Q: What surface of the target does this binder cover?

A: The target is an ABM domain-containing protein. The binder, a nanobody, covers a patch of helices, the neighbouring strand and the amino terminus. All structures and binding outcomes here are predictions from modelled complexes, not measurements.

Q: The target sequence is: MSEVAVVALIVAKPGAEAKLLEQLEGIVGPTRSEEGALQYDLHRDLQEPRRFIFIERWASEAALAAHARSAHIDAYKRAAADWIESSEIRVASKVA

The starting nanobody is: EVQLVESGGGLVQPGGSLTLSCAASGFSLGTFYSAWYRQAPGKKRELVAGIDSDGDTEYMDSVKGRFTISRDNAKNSVYLQMNSLRAEDTAVYYCATLTGDGFFLDEVWGQGTLVTVSS

Computed backbone of the complex, before any changes:
């Protein structure tokens, strides 16, 4: 199976930035320990401080699916849902 | 509204065959990663077969050469052809597909269909 890239854009509700960031930081270590996690980097948008950005690479779509159901992501979904205003996730294959 | 529905399970003798179907409704499977899992009583759920967006497939070792996963986008469905069935294949079989249409990357899961391989 082919490697995939993921870009995730997550916008905190006004005033929830610190709470959301704490949750996002908490999943970085566990995610990097997953089989097939090639890159998992958290960023903050330079022009919108409420927007956080993950840049990710996964060895396969199967690895990405296992990640989506992992215990640490399941816990994150429950803990963070109330602090998120919007999100967008794109899964992509490398062209060049 | 968004759901996956498995069908095709049943009682079969060792050496027999079954075709499991997984039909999506309320969304298009498209090229999303889809997989079949199974769970026997007292055991953890395990990946049986997967099919990715390029149509590449993977199988657990014990089913290679016996099971075939396929996707038919015209029928919005994923299938698992199971041949040369053995008693150890007895389990509830689930299909799941990866989706990202909410706040999170997530999976849609079916309710499961029971496969029993017994004399």

Numbering runs sequentially along each chain, with no antibody scheme, and the incumbent is the best design so far. In the first trial, does mutating the binder's Asp52 to Glu improve complementarity?

A: No, predicted binding is about the same, and the start remains the incumbent. This CDR2 residue lies against the target's Met1 and Glu61. The longer glutamate still puts a negative charge beside Glu61, and both it and the binder's Tyr33 lose touch with Met1, apparently at little cost.

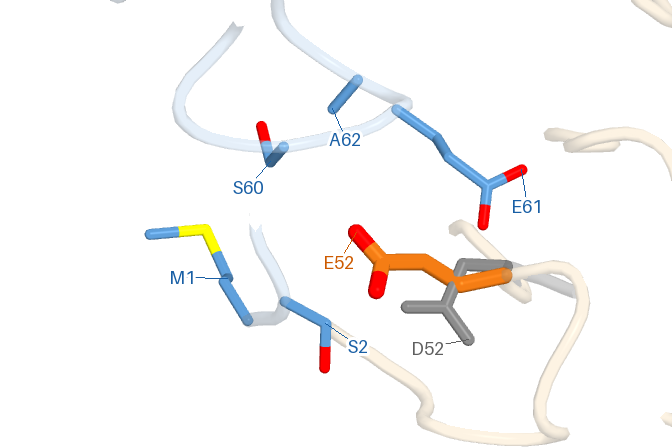
Asp52 to Glu near target Met1 and Glu61, with the old side chain gray, the new one orange and target residues blue. Dashes in these pictures mark polar contacts in a single prediction; the text goes by what most predictions agree on, which may be fewer bonds.

Q: How do Ser53 to Gly and Phe104 to Leu together alter recognition of the target?

A: Predicted recognition worsens greatly. In the incumbent, Ser53 in CDR2 hydrogen-bonds to target Glu61, while Phe104 in CDR3 nestles against target Tyr76, Lys77, Ala81 and Ile84. The variant cannot be placed reliably on the target, so the lost hydroxyl, the lost ring or both could be responsible.

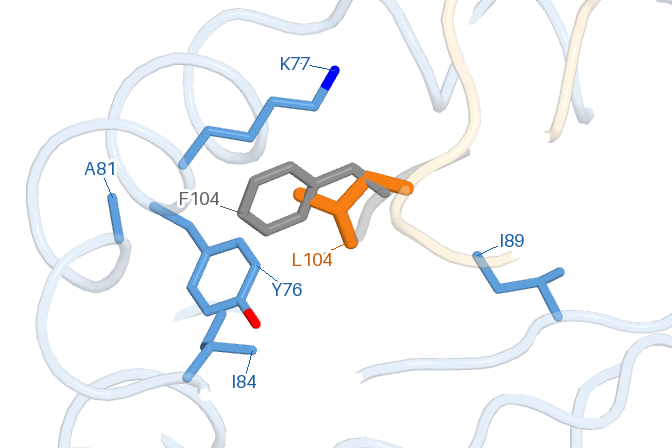
Phe104 to Leu, with target Tyr76, Lys77, Ala81 and Ile84.

Q: Characterise the effect of Ser53 to Arg.

A: Unfavourable: modelled binding suffers. Arginine keeps the backbone hydrogen bond to target Glu61, forms a salt bridge with it and reaches target Val91. Meanwhile CDR3 gains a hydrogen bond to target Ser87 but loses packing against Glu85 and Ala81. Accommodating the long side chain may cost more than its contacts return.

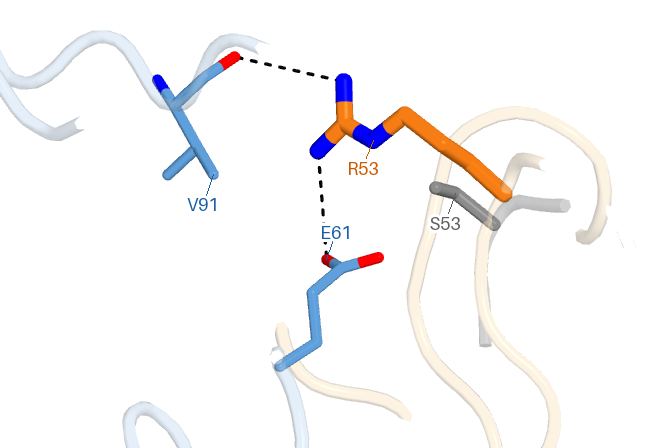
Ser53 to Arg, with target Glu61 and Val91.

Q: How does Leu105 to Tyr stack up against the incumbent?

A: Behind it in predicted binding. This CDR3 leucine touches target Leu64 and Ile89, and its backbone hydrogen-bonds to Lys77. Tyrosine keeps the packing and adds the target's Val6, His67, Ala68 and Glu56, but the Lys77 bond disappears and the neighbouring phenylalanines lose some contact. The larger ring may displace the loop.

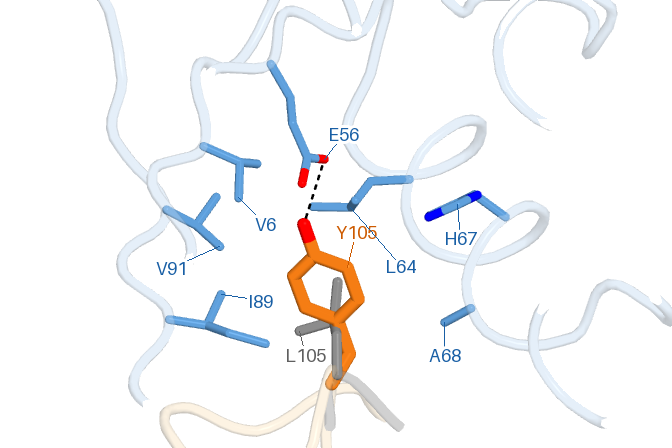
Leu105 to Tyr, with target Val6, Glu56, Leu64, His67 and Ile89.

Q: Does Glu107 to Asp improve the fit at the interface?

A: No, computed binding worsens. This CDR3 residue keeps its salt bridge with target Arg69 but no longer reaches Ala65. The binder's Phe104 also leaves target Ala81, and Leu105 loses its bond to target Lys77. Holding the bridge with a shorter side chain may tug the loop out of position.

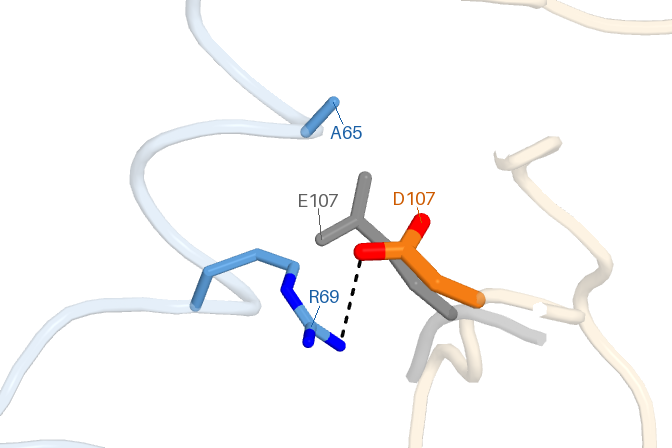
Glu107 to Asp, with target Ala65 and Arg69.

Q: What does Glu58 to Gln do to recognition?

A: Recognition is essentially unchanged in the prediction, so the incumbent stays. Either side chain at this CDR2 position rests against target Met1, suggesting that the contact does not need a negative charge.

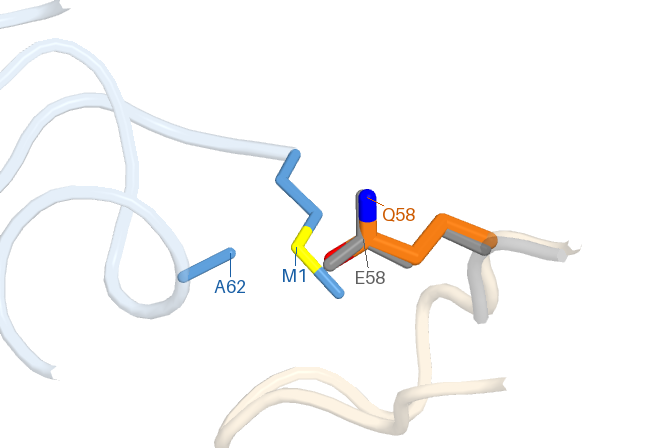
Glu58 to Gln, with target Met1 and Ala62.

Q: How would you characterise Tyr33 to Thr?

A: Very unfavourable: predicted binding falls sharply. Tyr33 in CDR1 spans the target's Met1, Glu61, Ala62 and Ala65. No dependable complex emerges for the variant, but a small, branched threonine probably cannot cover this helix surface as a broad ring does.

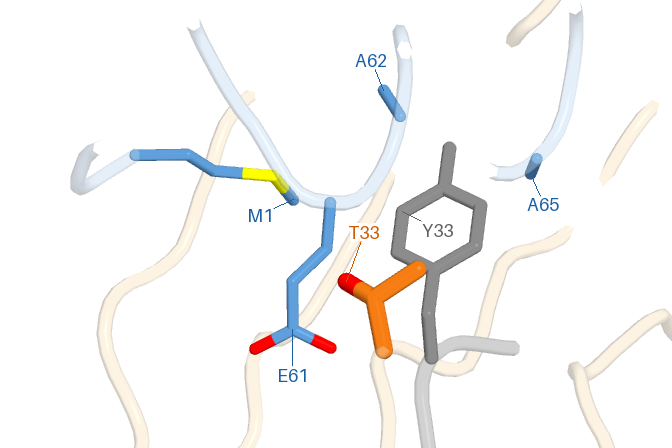
Tyr33 to Thr, with target Met1, Glu61, Ala62 and Ala65.

Q: Where does Asp56 to Leu plus Phe104 to Glu stand against the incumbent?

A: Behind it in modelled binding. Position 56 in CDR2 only grazes the target's amino terminus either way. Glu104 forms a salt bridge with target Lys77 but gives up Tyr76, Ala81 and Ile84, and the binder's Phe103 loses some strand contact. A charge seems ill suited to that largely nonpolar patch, though this trial does not separate the mutations.

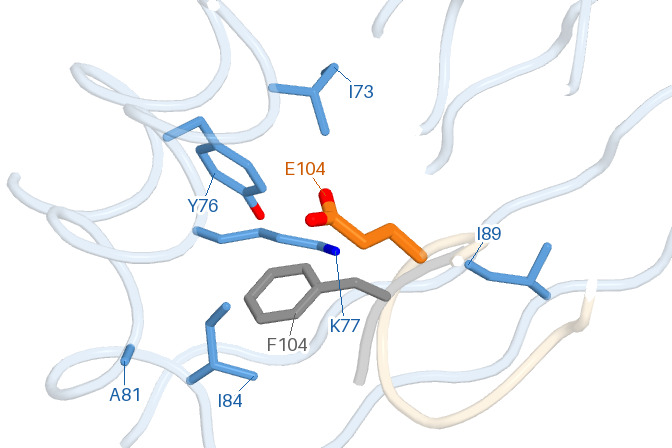
Phe104 to Glu, with target Tyr76, Lys77, Ala81 and Ile84.

Q: Do Asp52 to Asn and Glu107 to Asp together improve complementarity?

A: No, predicted binding is far worse, and the modelled complex is too uncertain to interpret. Asparagine removes a negative charge beside target Glu61, which might seem helpful. Yet the pair suffers more than Glu107 to Asp alone, suggesting that Asn52 adds harm in this combination.

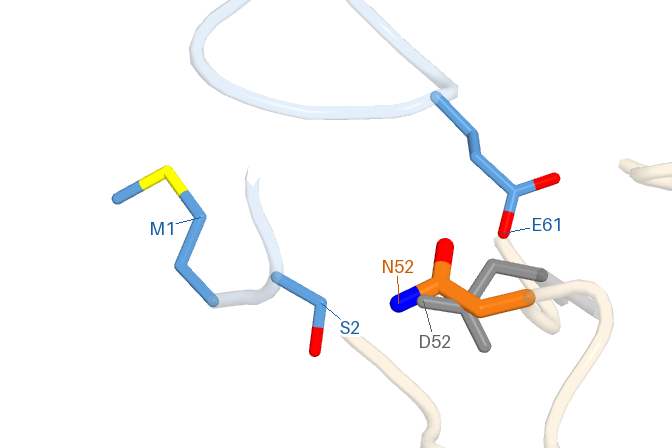
Asp52 to Asn, with target Met1, Ser2 and Glu61.

Q: How do Asp54 to Gln and Asp106 to Thr alter recognition?

A: Predicted recognition improves, and both mutations enter the new incumbent. In CDR2, Asp54 only skims target Ser2, and glutamine adds faint contact with Glu61 and Ser93. In CDR3, threonine trades a salt bridge with target Lys77 for glancing contact with Ala68 and Lys77. The binder's Phe103 and Phe104 also lose some packing, so the contacts do not explain the gain. Less negative charge near an acidic target may help, but neither mutation can take the credit alone.

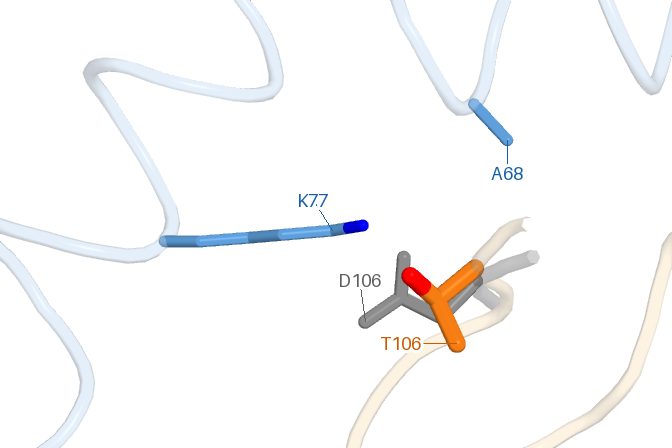
Asp106 to Thr, with target Ala68 and Lys77.

Q: Characterise the effect of Phe104 to Leu on this incumbent.

A: Unfavourable: computed binding weakens. Phenylalanine touches target Tyr76, Lys77 and Ile84, whereas leucine retains only Lys77, and the binder's Leu105 loses its backbone hydrogen bond. With the mutation now isolated, it appears that hydrophobicity is insufficient without the ring's size and shape.

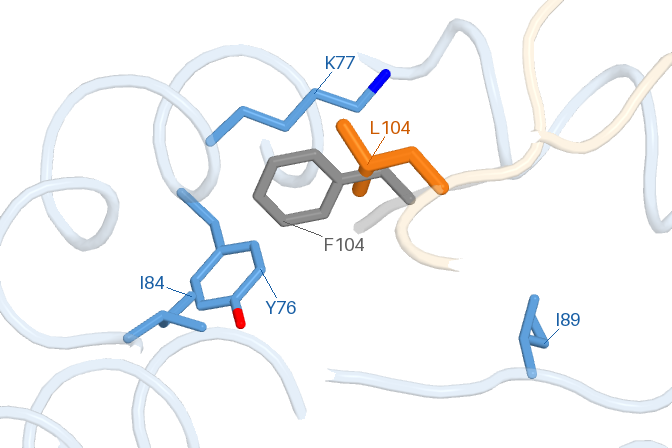
Phe104 to Leu, with target Tyr76, Lys77, Ile84 and Ile89.

Q: How does Leu29 to Val compare with the incumbent?

A: It comes out ahead in predicted binding and becomes the incumbent. Neither residue at this CDR1 position makes lasting contact with the target, so the interface offers no explanation. An indirect effect on loop shape is possible.

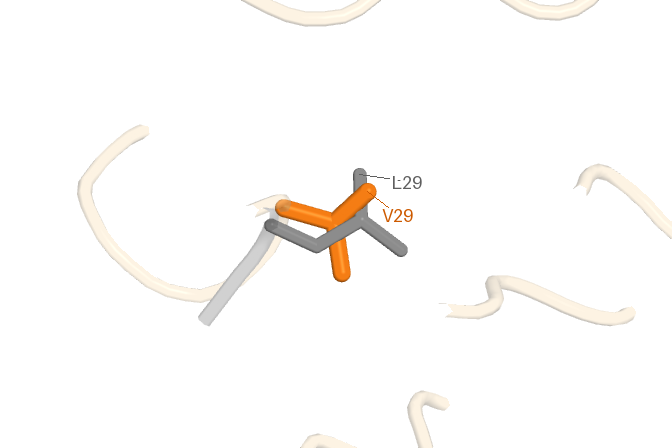
Leu29 to Val, with no target residue near enough to be drawn.

Q: Does Phe104 to Val make the surfaces more complementary?

A: No, modelled binding worsens. Valine gives up target Tyr76, Lys77 and Ile84 and merely brushes Ile89. The binder's Gly102 and Leu105 gain strand contacts, while Tyr33 loses target Ala65. The binder seems to settle differently without the ring.

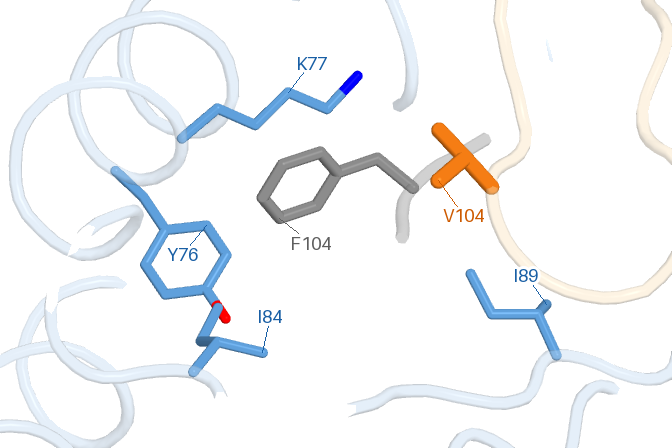
Phe104 to Val, with target Tyr76, Lys77, Ile84 and Ile89.

Q: How does Leu105 to Ile change the way the binder recognises the target?

A: Recognition is predicted to be far worse. Isoleucine preserves the backbone bond to target Lys77 and the contact with Ile89, but misses Leu64. Branching closer to the backbone may spoil the fit. Since tyrosine reaches Leu64 and also falls behind, the site appears to select for leucine's overall shape.

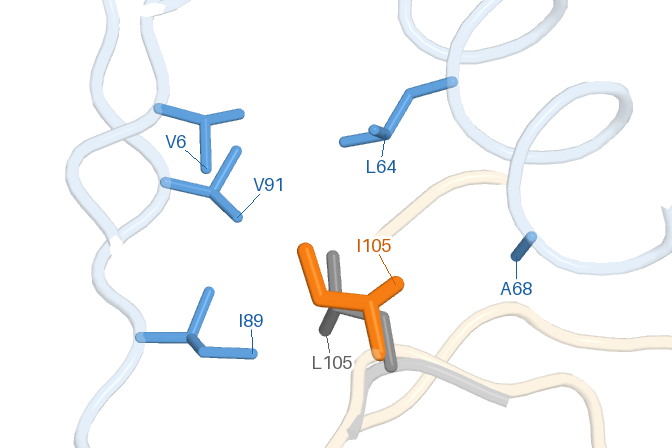
Leu105 to Ile, with target Leu64 and Ile89.

Q: What is the effect of Gly102 to Arg on binding?

A: Favourable: predicted binding improves, and Arg102 joins the incumbent. Glycine at this CDR3 position hardly meets target Ser87, and arginine only grazes Ser87 and Ala81. However, the adjacent Phe103 gains packing along target Glu85, Ser86 and Ser87. Replacing a flexible glycine may steady the loop against that strand.

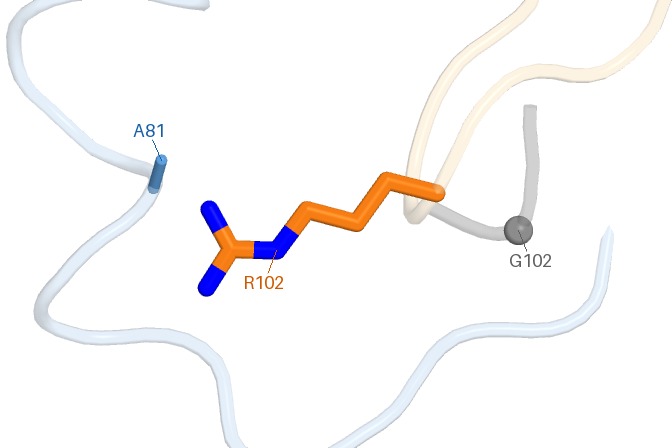
Gly102 to Arg, with target Ala81.

Q: How does Asp52 to Asn combined with Glu107 to Phe stack up?

A: Behind the incumbent in computed binding. Asn52 keeps contact with target Met1 and Glu61. Phe107 lies against target Ala65 and Arg69 but cannot form the salt bridge. The binder's framework Tyr37 also loses its hydrogen bond to Arg69, and its Asp56 leaves Met1. Depriving Arg69 of polar partners is a plausible cause, although the mutations are not separated.

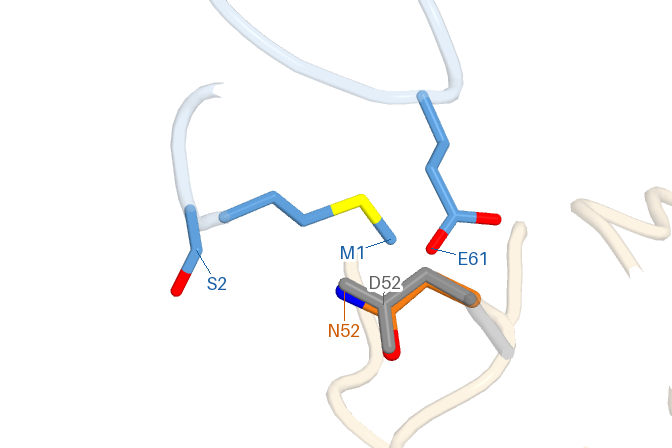
Asp52 to Asn, with target Met1, Ser2 and Glu61.

Q: Does Glu58 to Lys improve complementarity?

A: No, expected binding is about the same, and the mutation is not kept. Lysine leans on target Met1 as glutamate does, so even reversing the charge seems to matter little.

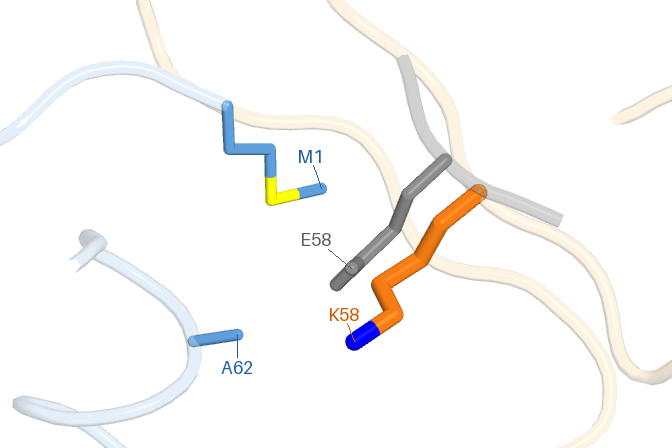
Glu58 to Lys, with target Met1 and Ala62.

Q: How does Glu58 to Met affect recognition?

A: Predicted recognition is roughly unchanged, and the incumbent stays. Methionine also contacts target Met1. Acidic, neutral, basic and nonpolar side chains all serve, perhaps because each offers a similar stretch of carbon chain.

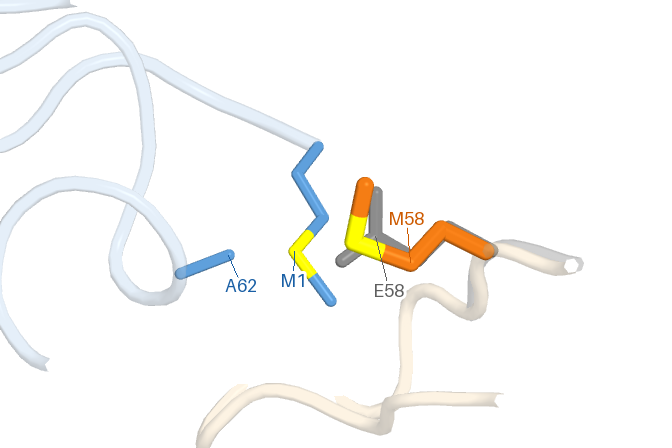
Glu58 to Met, with target Met1 and Ala62.

Q: Which design is best overall?

A: The one carrying Leu29 to Val, Asp54 to Gln, Gly102 to Arg and Asp106 to Thr: EVQLVESGGGLVQPGGSLTLSCAASGFSVGTFYSAWYRQAPGKKRELVAGIDSQGDTEYMDSVKGRFTISRDNAKNSVYLQMNSLRAEDTAVYYCATLTGDRFFLTEVWGQGTLVTVSS

Its predicted binding is far better than the start's, and its interface is modelled with confidence. In this complex, Thr106 hydrogen-bonds to target Lys77, and Phe104 again touches target Ala81.

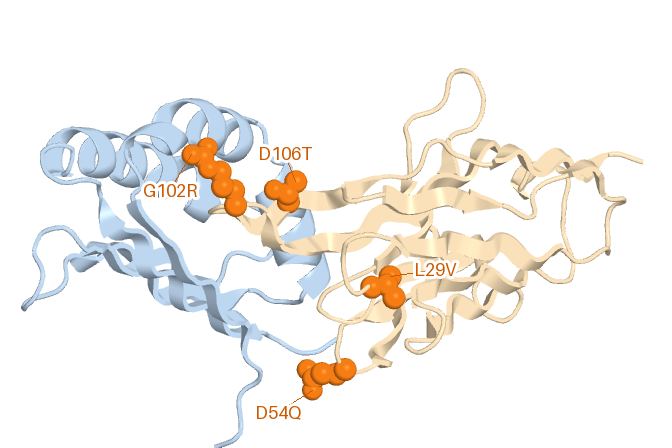
The whole final complex, with the target pale blue, the binder pale orange and side chains that differ from the start as orange spheres.

Q: What does this target want from a binder?

A: The predictions favour closely fitted nonpolar side chains: Tyr33 across the target helix at Ala62 and Ala65, Phe104 against target Tyr76, Lys77 and Ile84, and Leu105 between target Leu64 and Ile89. Phe103 lines the target strand, though no trial varies it.

Around that core, they favour a small polar Ser53 facing target Glu61, and Glu107 with Tyr37 facing target Arg69. Either acid serves at binder position 52, and position 58 tolerates varied chemistry. The predicted gains come from residues with little direct contact: Val29, Arg102, and Gln54 with Thr106 as a pair.

The predictions argue against replacing the rings at 33 and 104 with smaller side chains, reshaping Leu105, shortening Glu107 or putting arginine at 53. Extra contacts alone are a poor guide, since several variants gain them while losing existing ones and fall behind.